# Mutating an antibody Fv against a cupin protein

The site on this target, a quercetin dioxygenase-like cupin family protein, mixes greasy, polar and charged groups across strands and loops. An antibody covering such a surface has to bury the greasy parts while compensating the others for the water they lose.

Target sequence: MTATVIGDLTAELEIPAGGTLSRVLYRDDRLRVVGFAFDTGQELTEHSSALPVVIQVVKGRLELELGADKAEASPGTWIHLPPRLPHTVRATEPTVMLLTMLS

Starting Fv: VH: QVQLVQSGAEVKKPGASVKVSCKAFGYTFTDWYMHWVRQAPGQGLEWVGWINPKNGDTRYAQKFQGRVTMTRDTSISTAYMELSRLRSDDTAVYYCARPNGMQGLELDSWGQGTMVTVSS VL: DIQMTQSPSSVSASVGDRVTIACQASQYINHDLNWYQQRPGKAPQLLIYAAWFRNSGVPSRFSGSGSGTDFTLTINSLQPEDFATYYCQQGNKYPFTFGGGTKLEIK

The predicted pose of the binder on its target:
Amino acid sequence: MTATVIGDLTAELEIPAGGTLSRVLYRDDRLRVVGFAFDTGQELTEHSSALPVVIQVVKGRLELELGADKAEASPGTWIHLPPRLPHTVRATEPTVMLLTMLS
Amino acid sequence: QVQLVQSGAEVKKPGASVKVSCKAFGYTFTDWYMHWVRQAPGQGLEWVGWINPKNGDTRYAQKFQGRVTMTRDTSISTAYMELSRLRSDDTAVYYCARPNGMQGLELDSWGQGTMVTVSS
Amino acid sequence: DIQMTQSPSSVSASVGDRVTIACQASQYINHDLNWYQQRPGKAPQLLIYAAWFRNSGVPSRFSGSGSGTDFTLTINSLQPEDFATYYCQQGNKYPFTFGGGTKLEIK
């Protein structure tokens, strides 16, 4: 067994001009970590997960819809979503985000 | 810019073996798993297995266990799939594919396919 | 092995229509479901992964939904280039099985 180390997430997730990049950073039987790089105005449209989700911002700023609530996220913001809570994410500036899906 | 280029079509007799190559371009070959998927003419897709090019570890679908061998040559960024004791129902296009994530299963980049025909 | 059942096996629709393709797993697979498009004579292309996330470059008219055992691919406002066969694939347990495919024919 070996650890997985990503030393610089922003280097791995370069923000594309006018677009979105997504990449699976890690996966096993217990979790999946997806990295997103959004240019300004890009969004991850409304969806929900059967499993808990954690959202973290590495760089930039997000506006979120979390069920009926609204929130804003920046580096240092940590968000837990219970199973099946609908969510929408929109970047208000160039943003790198981690989305972790837990089993 | 990721590109997977496979070897050319093969015609084989039952009982023979075939070895298909897949040369990778545009990324660090050893950092991503390589999957193999086949498709019989007019049929759906069937996962064969994967290889981790870094260390040579493999996983095969049980139905191919004992007949398939996946290898790689890291010096030329090339993965190989060898299928032995060929039968007529092994006739298919064989694809190599690389996932979106390094150890992922979501197959983002595909080779052009290699037609393997097994006929007497 | 986890059986993946797609329905319908084929569908005919007109440009501009909304088309829905279903995929059902024989056991719980969380959100470990991918959707692929295969145009005639071409290799498959990844459309949707983790049940909902569009792959880079995939038009927004494609969306995925579902979790557990029941999943759906939706194409809003069908375009001529969407003529293809669509496959789901589970990534939860080995071997990573595909559905039988849904052939989409444009009227």
């Amino acid at each position: 067994m070996t650890a997985t180390v990503i030393g610089d997430l922003t280097a791995e997730l370069e923000i594309p001009a006018g677009g979105t990049l997504s990449r699976v950073l890690y996966r096993d039987d217990r979790l999946r970590v997806v990295g997103f790089a959004f240019d300004t105005g890009q969004e991850l449209t409304e969806h929900s997960s059967a499993l808990p989700v954690v959202i973290q911002v590495v760089k930039g700023r997000l506006e979120l819809e979390l069920g009926a609530d609204k929130a804003e996220a920046s580096p240092g913001t940590w968000i837990h979503l219970p199973p099946r809570l609908p969510h929408t994410v929109r970047a208000t500036e160039p943003t790198v985000m981690l989305l972790t899906m837990l089993s | 810019q990721v590109q997977l280029v496979q070897s050319g079509a093969e015609v084989k007799k039952p009982g023979a073996s075939v070895k298909v190559s897949c040369k990778a371009f545009g990324y660090t070959f050893t950092d991503w798993y390589m999957h193999w998927v086949r498709q019989a003419p007019g049929q759906g897709l069937e996962w064969v297995g994967w290889i981790n090019p870094k260390n040579g570890d493999t996983r095969y679908a049980q139905k191919f266990q004992g007949r398939v061998t996946m290898t790689r040559d890291t010096s030329i960024s090339t993965a190989y799939m060898e299928l032995s004791r060929l039968r007529s129902d092994d006739t298919a296009v064989y694809y190599c594919a690389r996932p979106n994530g390094m150890q992922g299963l979501e197959l983002d980049s595909w080779g052009q396919g290699t037609m393997v025909t097994v006929s007497s | 092995d986890i059986q993946m059942t797609q329905s319908p096996s084929s569908v005919s629709a007109s440009v501009g229509d909304r088309v829905t393709i279903a995929c059902q797993a024989s056991q719980y697979i969380n959100h470990d479901l991918n959707w692929y498009q295969q145009r005639p004579g071409k290799a498959p292309q990844l459309l949707i992964y983790a049940a909902w996330f569009r792959n880079s470059g995939v038009p927004s008219r494609f969306s995925g939904s579902g979790s557990g055992t029941d999943f759906t691919l939706t194409i809003n406002s069908l375009q001529p280039e969407d003529f293809a066969t669509y496959y789901c694939q589970q990534g939860n347990k080995y071997p990573f099985t595909f559905g039988g495919g849904t052939k989409l024919e444009i009227k």

The structures here are modeled, so read every effect on binding as a prediction and not a measurement. Each round mutates the parent sequence, the best design so far. Antibody residues are marked HC (heavy chain) or LC (light chain), and unmarked residues belong to the target. Numbering is sequential along each chain and follows no antibody scheme.

## Round 1: LC Asp32Ser + LC Gly91Leu

LC Asp32Ser + LC Gly91Leu is predicted to impair binding. The pair removes a negative charge from CDR-L1 and adds a hydrophobic side chain to CDR-L3. Neither the start nor the variant can be placed reliably on the target, so contacts cannot explain the result.

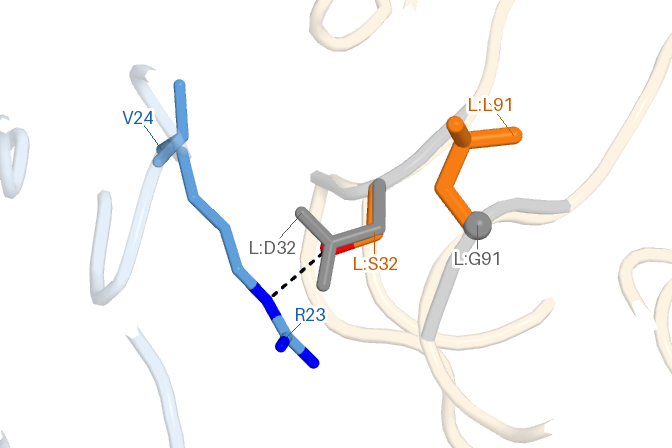
LC Asp32Ser + LC Gly91Leu near Arg23 and Val24, with the old binder overlaid on the new pose, old side chains in gray, new ones in orange and target residues in blue. The close-ups each come from a single predicted structure, whose polar contacts are dashed; the text counts only contacts that most of the models share.

## Round 2: HC Asn100Trp + LC Gly91Trp

HC Asn100Trp + LC Gly91Trp is also predicted to impair binding. Both CDR3 loops receive a bulky indole ring. With the binding geometry still uncertain, the loss cannot be traced to a contact or to either mutation.

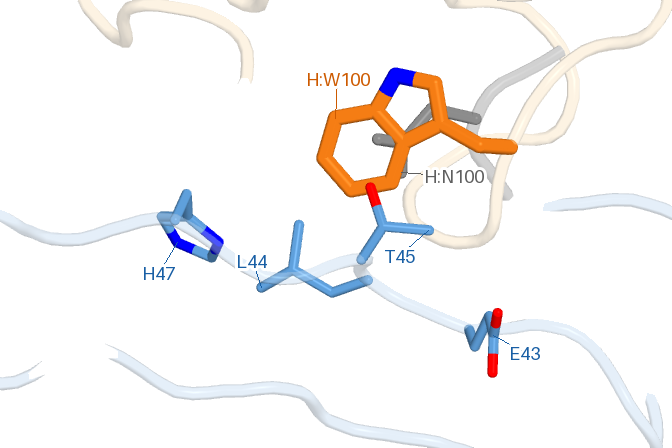
HC Asn100Trp near Glu43, Leu44, Thr45 and His47, with the old binder overlaid on the new pose.

## Round 3: LC Phe53Val

In CDR-L2, LC Phe53Val is predicted to improve binding. The Fv now settles into a defined position, with the valine against Phe36 on a target strand. A compact hydrophobic group may fit where a phenyl ring is too large, though there are no dependable earlier contacts to compare. This variant becomes the parent sequence.

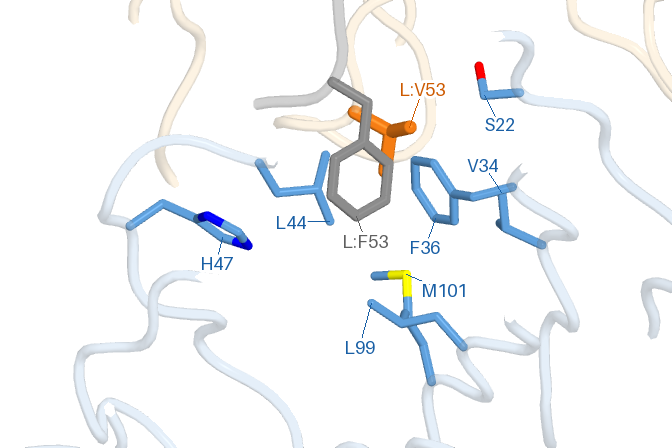
LC Phe53Val with Phe36 and neighbors including Val34, Leu44 and Leu99.

## Round 4: LC Ala50Gln

LC Ala50Gln is predicted to impair binding severely. The CDR-L2 alanine nestles against Arg32 and Met101, whereas the glutamine variant has no well-defined placement. A space suited to a methyl group probably cannot take a longer, polar side chain.

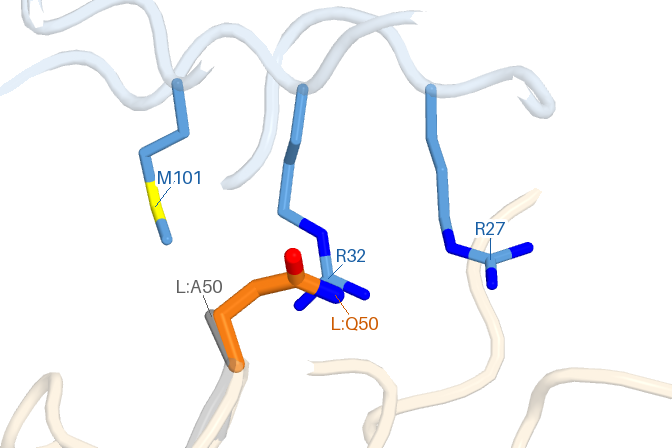
LC Ala50Gln overlaid on the parent pose, beside Arg27, Arg32 and Met101.

## Round 5: LC Trp52Ile

Also in CDR-L2, LC Trp52Ile is predicted to impair binding greatly. The tryptophan spans His47 and Ser49 in a loop and Leu99 and Met101 in a strand. With isoleucine the complex becomes uncertain, suggesting that hydrophobicity alone cannot replace a broad, flat ring.

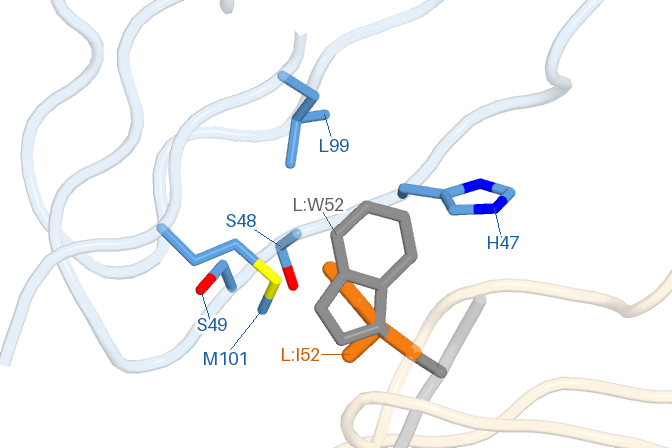
LC Trp52Ile among His47, Ser49, Leu99 and Met101.

## Round 6: LC Tyr49Ile + LC Asn55Leu

Together, LC Tyr49Ile + LC Asn55Leu are predicted to impair binding. The framework tyrosine lies against Val24 and Val34 and hydrogen-bonds to Ser22 and the Arg23 backbone, while the CDR-L2 asparagine only grazes Ser22. The variant finds no convincing orientation. The tyrosine has more to lose, but this round cannot separate the mutations.

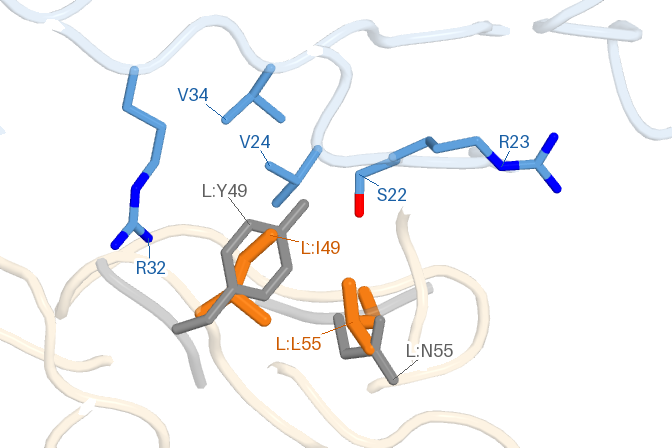
LC Tyr49Ile + LC Asn55Leu near Ser22, Arg23, Val24 and Val34.

## Round 7: LC Tyr49Gln

LC Tyr49Gln is predicted to impair binding sharply. Glutamine can form hydrogen bonds, yet the Fv loses its defined position. The likely missing ingredient is the aromatic face that covers Val24 and Val34.

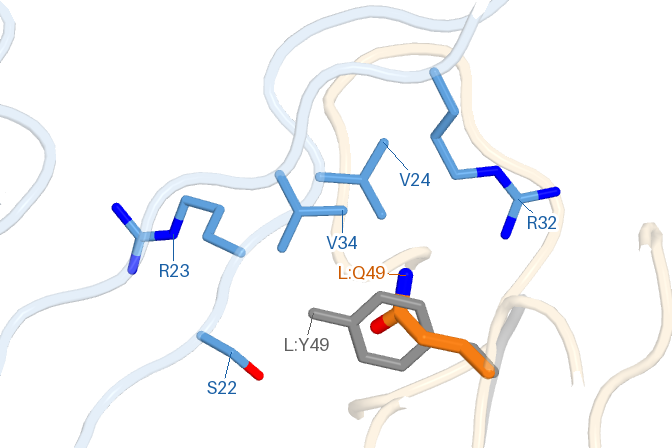
LC Tyr49Gln overlaid on the parent pose, near Ser22, Arg23, Val24 and Val34.

## Round 8: LC Trp52Ile + LC Ser56His

The combination LC Trp52Ile + LC Ser56His is predicted to impair binding heavily. It removes the indole over Leu99 and Met101 and a serine that hydrogen-bonds to the Ser22 backbone, leaving no dependable complex. Because LC Trp52Ile is very costly alone, little can be inferred about the histidine.

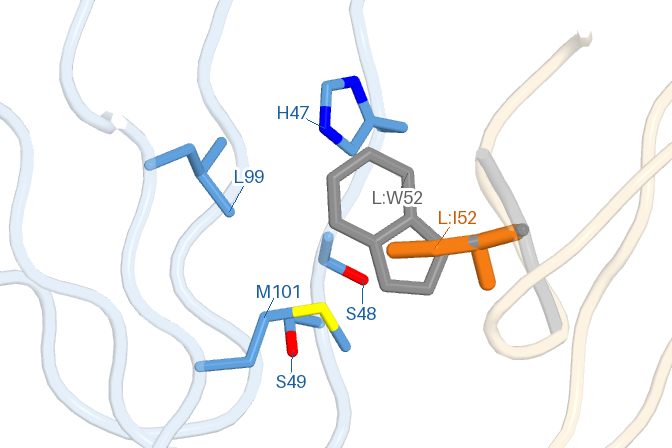
LC Trp52Ile overlaid on the parent pose, with His47, Ser49, Leu99 and Met101.

## Round 9: LC His31Thr

LC His31Thr is predicted to leave binding about the same. The CDR-L1 histidine touches Leu51 and Met101, and threonine keeps only Leu51. Reaching Met101 from here therefore seems dispensable. The parent sequence retains histidine.

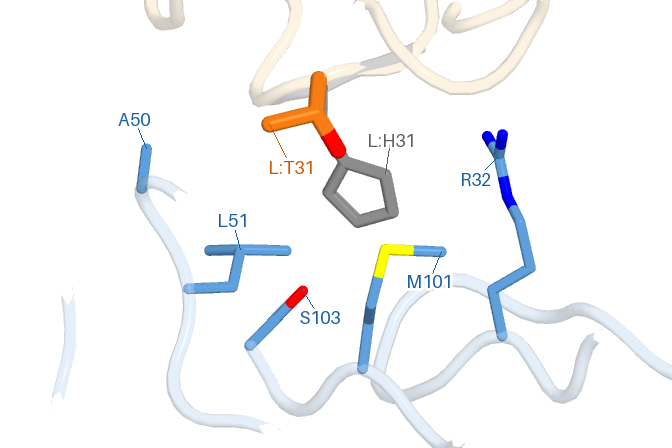
LC His31Thr near Ala50, Leu51 and Met101.

## Round 10: LC Gly91Trp

On its own, LC Gly91Trp is predicted to impair binding strongly. The glycine backbone hydrogen-bonds to Arg27, while the tryptophan variant cannot be positioned with confidence. A large, mostly nonpolar ring plausibly crowds the arginine without complementing its charge.

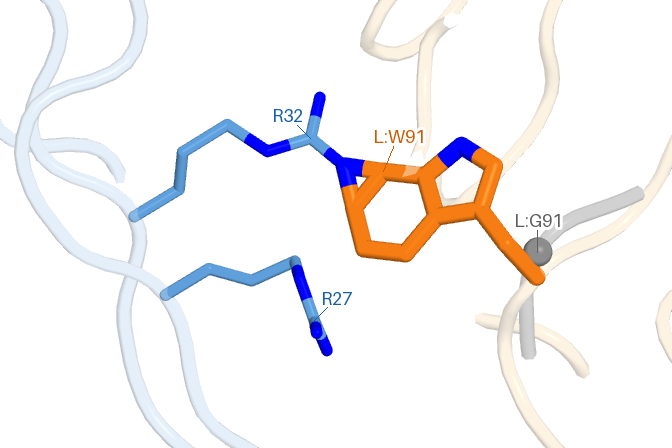
LC Gly91Trp beside Arg27 and Arg32.

## Round 11: LC Trp52His + LC Asn55His

LC Trp52His + LC Asn55His is predicted to impair binding by a wide margin. The tryptophan's broad packing and the asparagine's faint touch on Ser22 give way to an unresolved interface. Histidine may be too small and polar to stand in for the indole, although the second mutation could contribute.

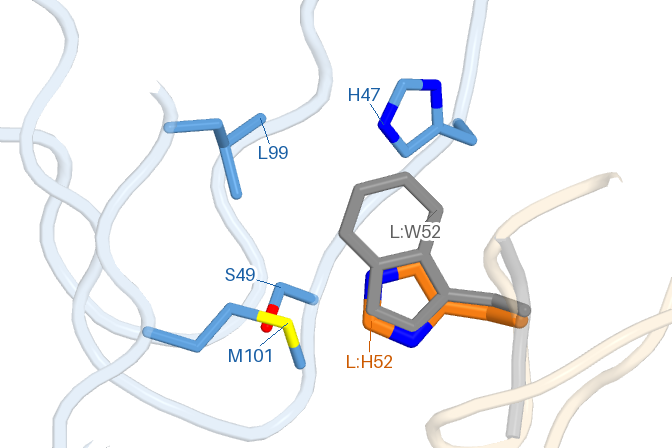
LC Trp52His overlaid on the parent pose, among His47, Ser49, Leu99 and Met101.

## Round 12: HC Gly101Glu

In CDR-H3, HC Gly101Glu is predicted to impair binding severely. The glycine merely brushes Val24, so its contacts do not explain why the variant loses a clear orientation. The loop may need glycine's backbone freedom or lack room for a glutamate.

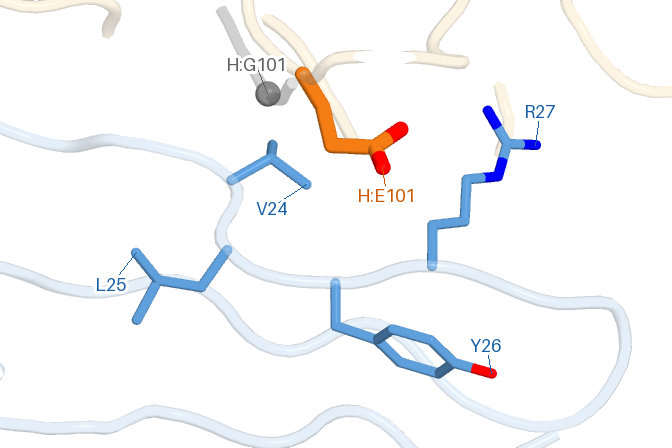
HC Gly101Glu alongside Val24, Leu25, Tyr26 and Arg27.

## Round 13: HC Leu105Asp

HC Leu105Asp is predicted to impair binding greatly. This CDR-H3 leucine rests against Arg27, and although aspartate offers an opposite charge, no reliable complex results. The leucine probably supplies nonpolar packing that a short carboxylate cannot. An acid near an arginine does not guarantee a salt bridge.

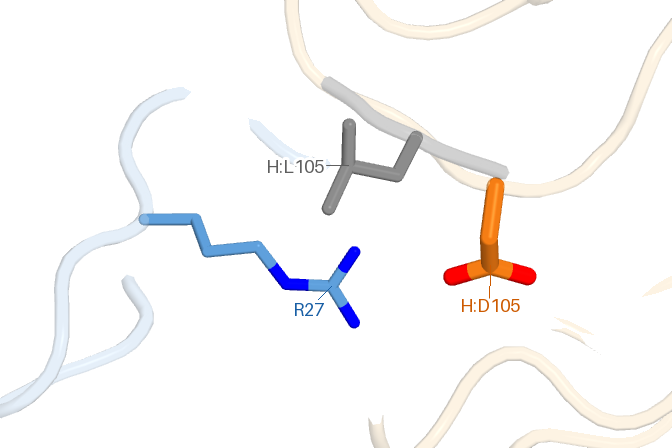
HC Leu105Asp next to Arg27.

## Round 14: LC Gly91Asp

LC Gly91Asp is predicted to improve binding greatly. Aspartate keeps the backbone hydrogen bond to Arg27 and adds a salt bridge to it. This position can evidently accept a side chain, given suitable size and charge.

Elsewhere, HC Asn100 loses its hydrogen bond to the Val24 backbone and LC His31 loses contact with Met101, but the new charge pairing appears to outweigh both. The mutation joins LC Phe53Val in the parent sequence.

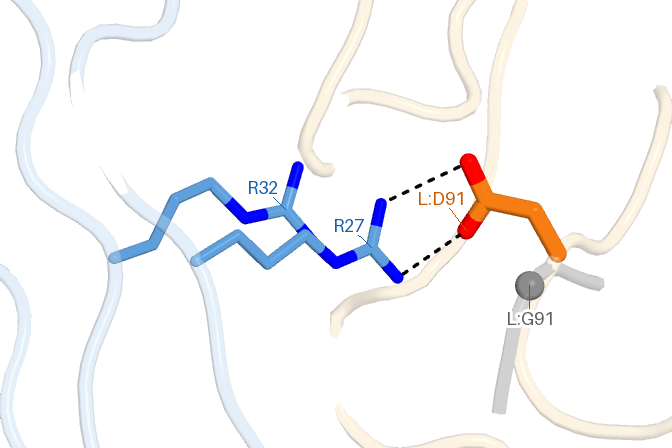
LC Gly91Asp beside Arg27 and Arg32.

## Round 15: LC His31Leu + LC Tyr49Phe

The pair LC His31Leu + LC Tyr49Phe is predicted to improve binding. Leucine meets Leu51 as histidine does, but with a wholly nonpolar surface. Phenylalanine gives up the tyrosine's hydrogen bonds yet still covers Val24 and Val34 and leans on Ser22, supporting the idea that the ring matters more than the hydroxyl.

HC Asn100 also regains its bond to the Val24 backbone, LC Trp52 picks up packing against Ser49, and the LC Ser56 backbone gains a hydrogen bond to Ser22. Neither mutation can take sole credit, and both enter the parent sequence.

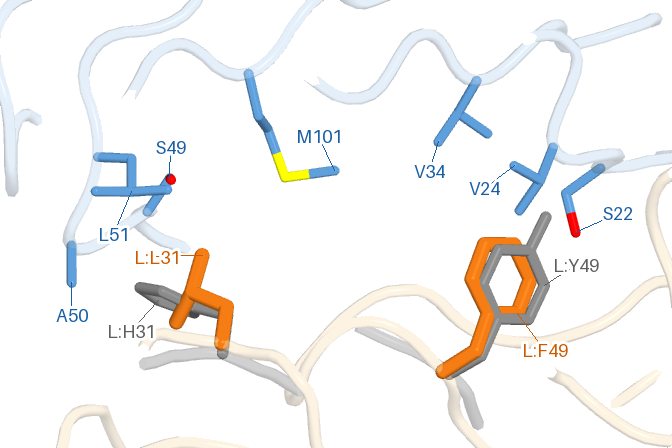
LC His31Leu + LC Tyr49Phe with Ser22, Val24, Val34, Leu51 and Met101.

## Round 16: LC Asp32Gln + LC Asn92Val

LC Asp32Gln + LC Asn92Val is predicted to impair binding. The aspartate forms salt bridges with Arg27 and Arg32, which neutral glutamine only skims. In CDR-L3, valine loses the asparagine's marginal contact with Arg27. The missing charge is the likelier cause, though it is not tested alone.

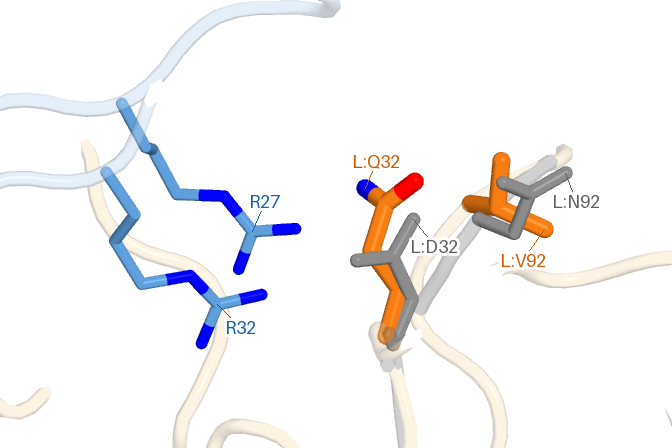
LC Asp32Gln + LC Asn92Val near Arg27 and Arg32.

## Round 17: HC Glu106Met

In CDR-H3, HC Glu106Met is predicted to impair binding. Glutamate makes salt bridges with Arg27 and Arg32. Methionine instead lies against Val24, and LC Ala50 loses its contact with Met101. The new hydrophobic contact apparently does not repay these losses.

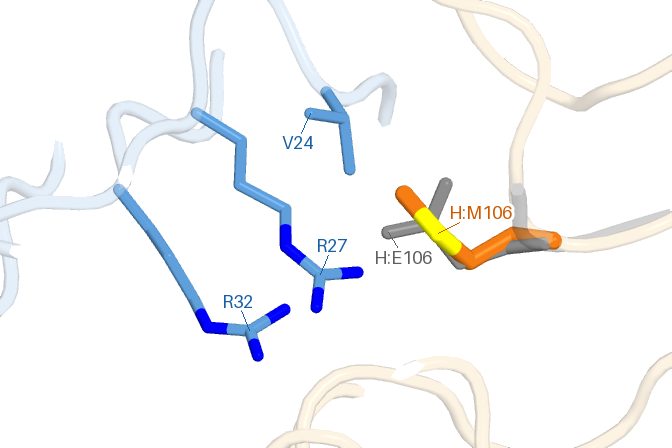
HC Glu106Met with Val24, Arg27 and Arg32.

## Round 18: LC Asn55Leu

Taken alone, LC Asn55Leu is predicted to impair binding. Both side chains scarcely reach Ser22, so direct contacts explain little. LC Phe49 does lose its packing against Ser22, hinting that the asparagine helps position its neighbors.

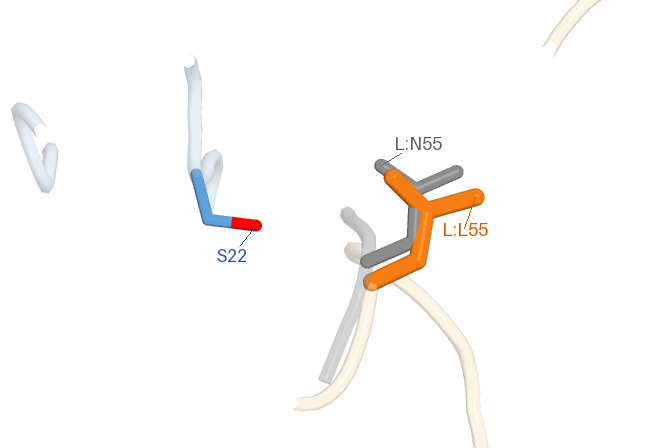
LC Asn55Leu near Ser22.

## The best-ranked design

The best design is the parent sequence from round 15, carrying LC His31Leu + LC Tyr49Phe + LC Phe53Val + LC Gly91Asp. It is predicted to bind far better than the start, and its interface is modeled with moderate confidence.

Final Fv: VH: QVQLVQSGAEVKKPGASVKVSCKAFGYTFTDWYMHWVRQAPGQGLEWVGWINPKNGDTRYAQKFQGRVTMTRDTSISTAYMELSRLRSDDTAVYYCARPNGMQGLELDSWGQGTMVTVSS VL: DIQMTQSPSSVSASVGDRVTIACQASQYINLDLNWYQQRPGKAPQLLIFAAWVRNSGVPSRFSGSGSGTDFTLTINSLQPEDFATYYCQQDNKYPFTFGGGTKLEIK

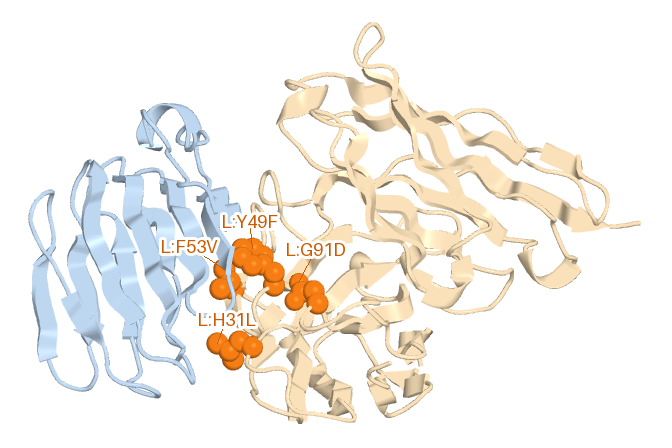
The whole final complex, with the target in pale blue, the Fv in pale orange and the side chains that differ from the start as orange spheres.

## What this target wants from a binder

The predictions favor a cluster of acids around Arg27 and Arg32. LC Asp32 and HC Glu106 pair with both arginines, and LC Asp91 pairs with Arg27. Placement matters, since HC Gly101 and HC Leu105 both fare much better than the acids tried in their place.

Over the hydrophobic strand surface, they favor matched shapes: a broad indole at LC 52 for Leu99 and Met101, an aromatic ring at LC 49 for Val24 and Val34, a small alanine at LC 50, and a compact valine at LC 53 for Phe36. LC 31, beside Leu51, is more tolerant.

Polar contacts complete the modeled interface. HC Asn100, LC Arg54, LC Ser56 and LC Gly57 hydrogen-bond along the stretch from Thr20 to Val24, largely to its backbone, and asparagine is preferred over leucine at LC 55.

The predictions argue against removing the aromatic rings at LC 49 and LC 52, placing glutamine at LC 50 or tryptophan at LC 91, and neutralizing the acids that face the arginines.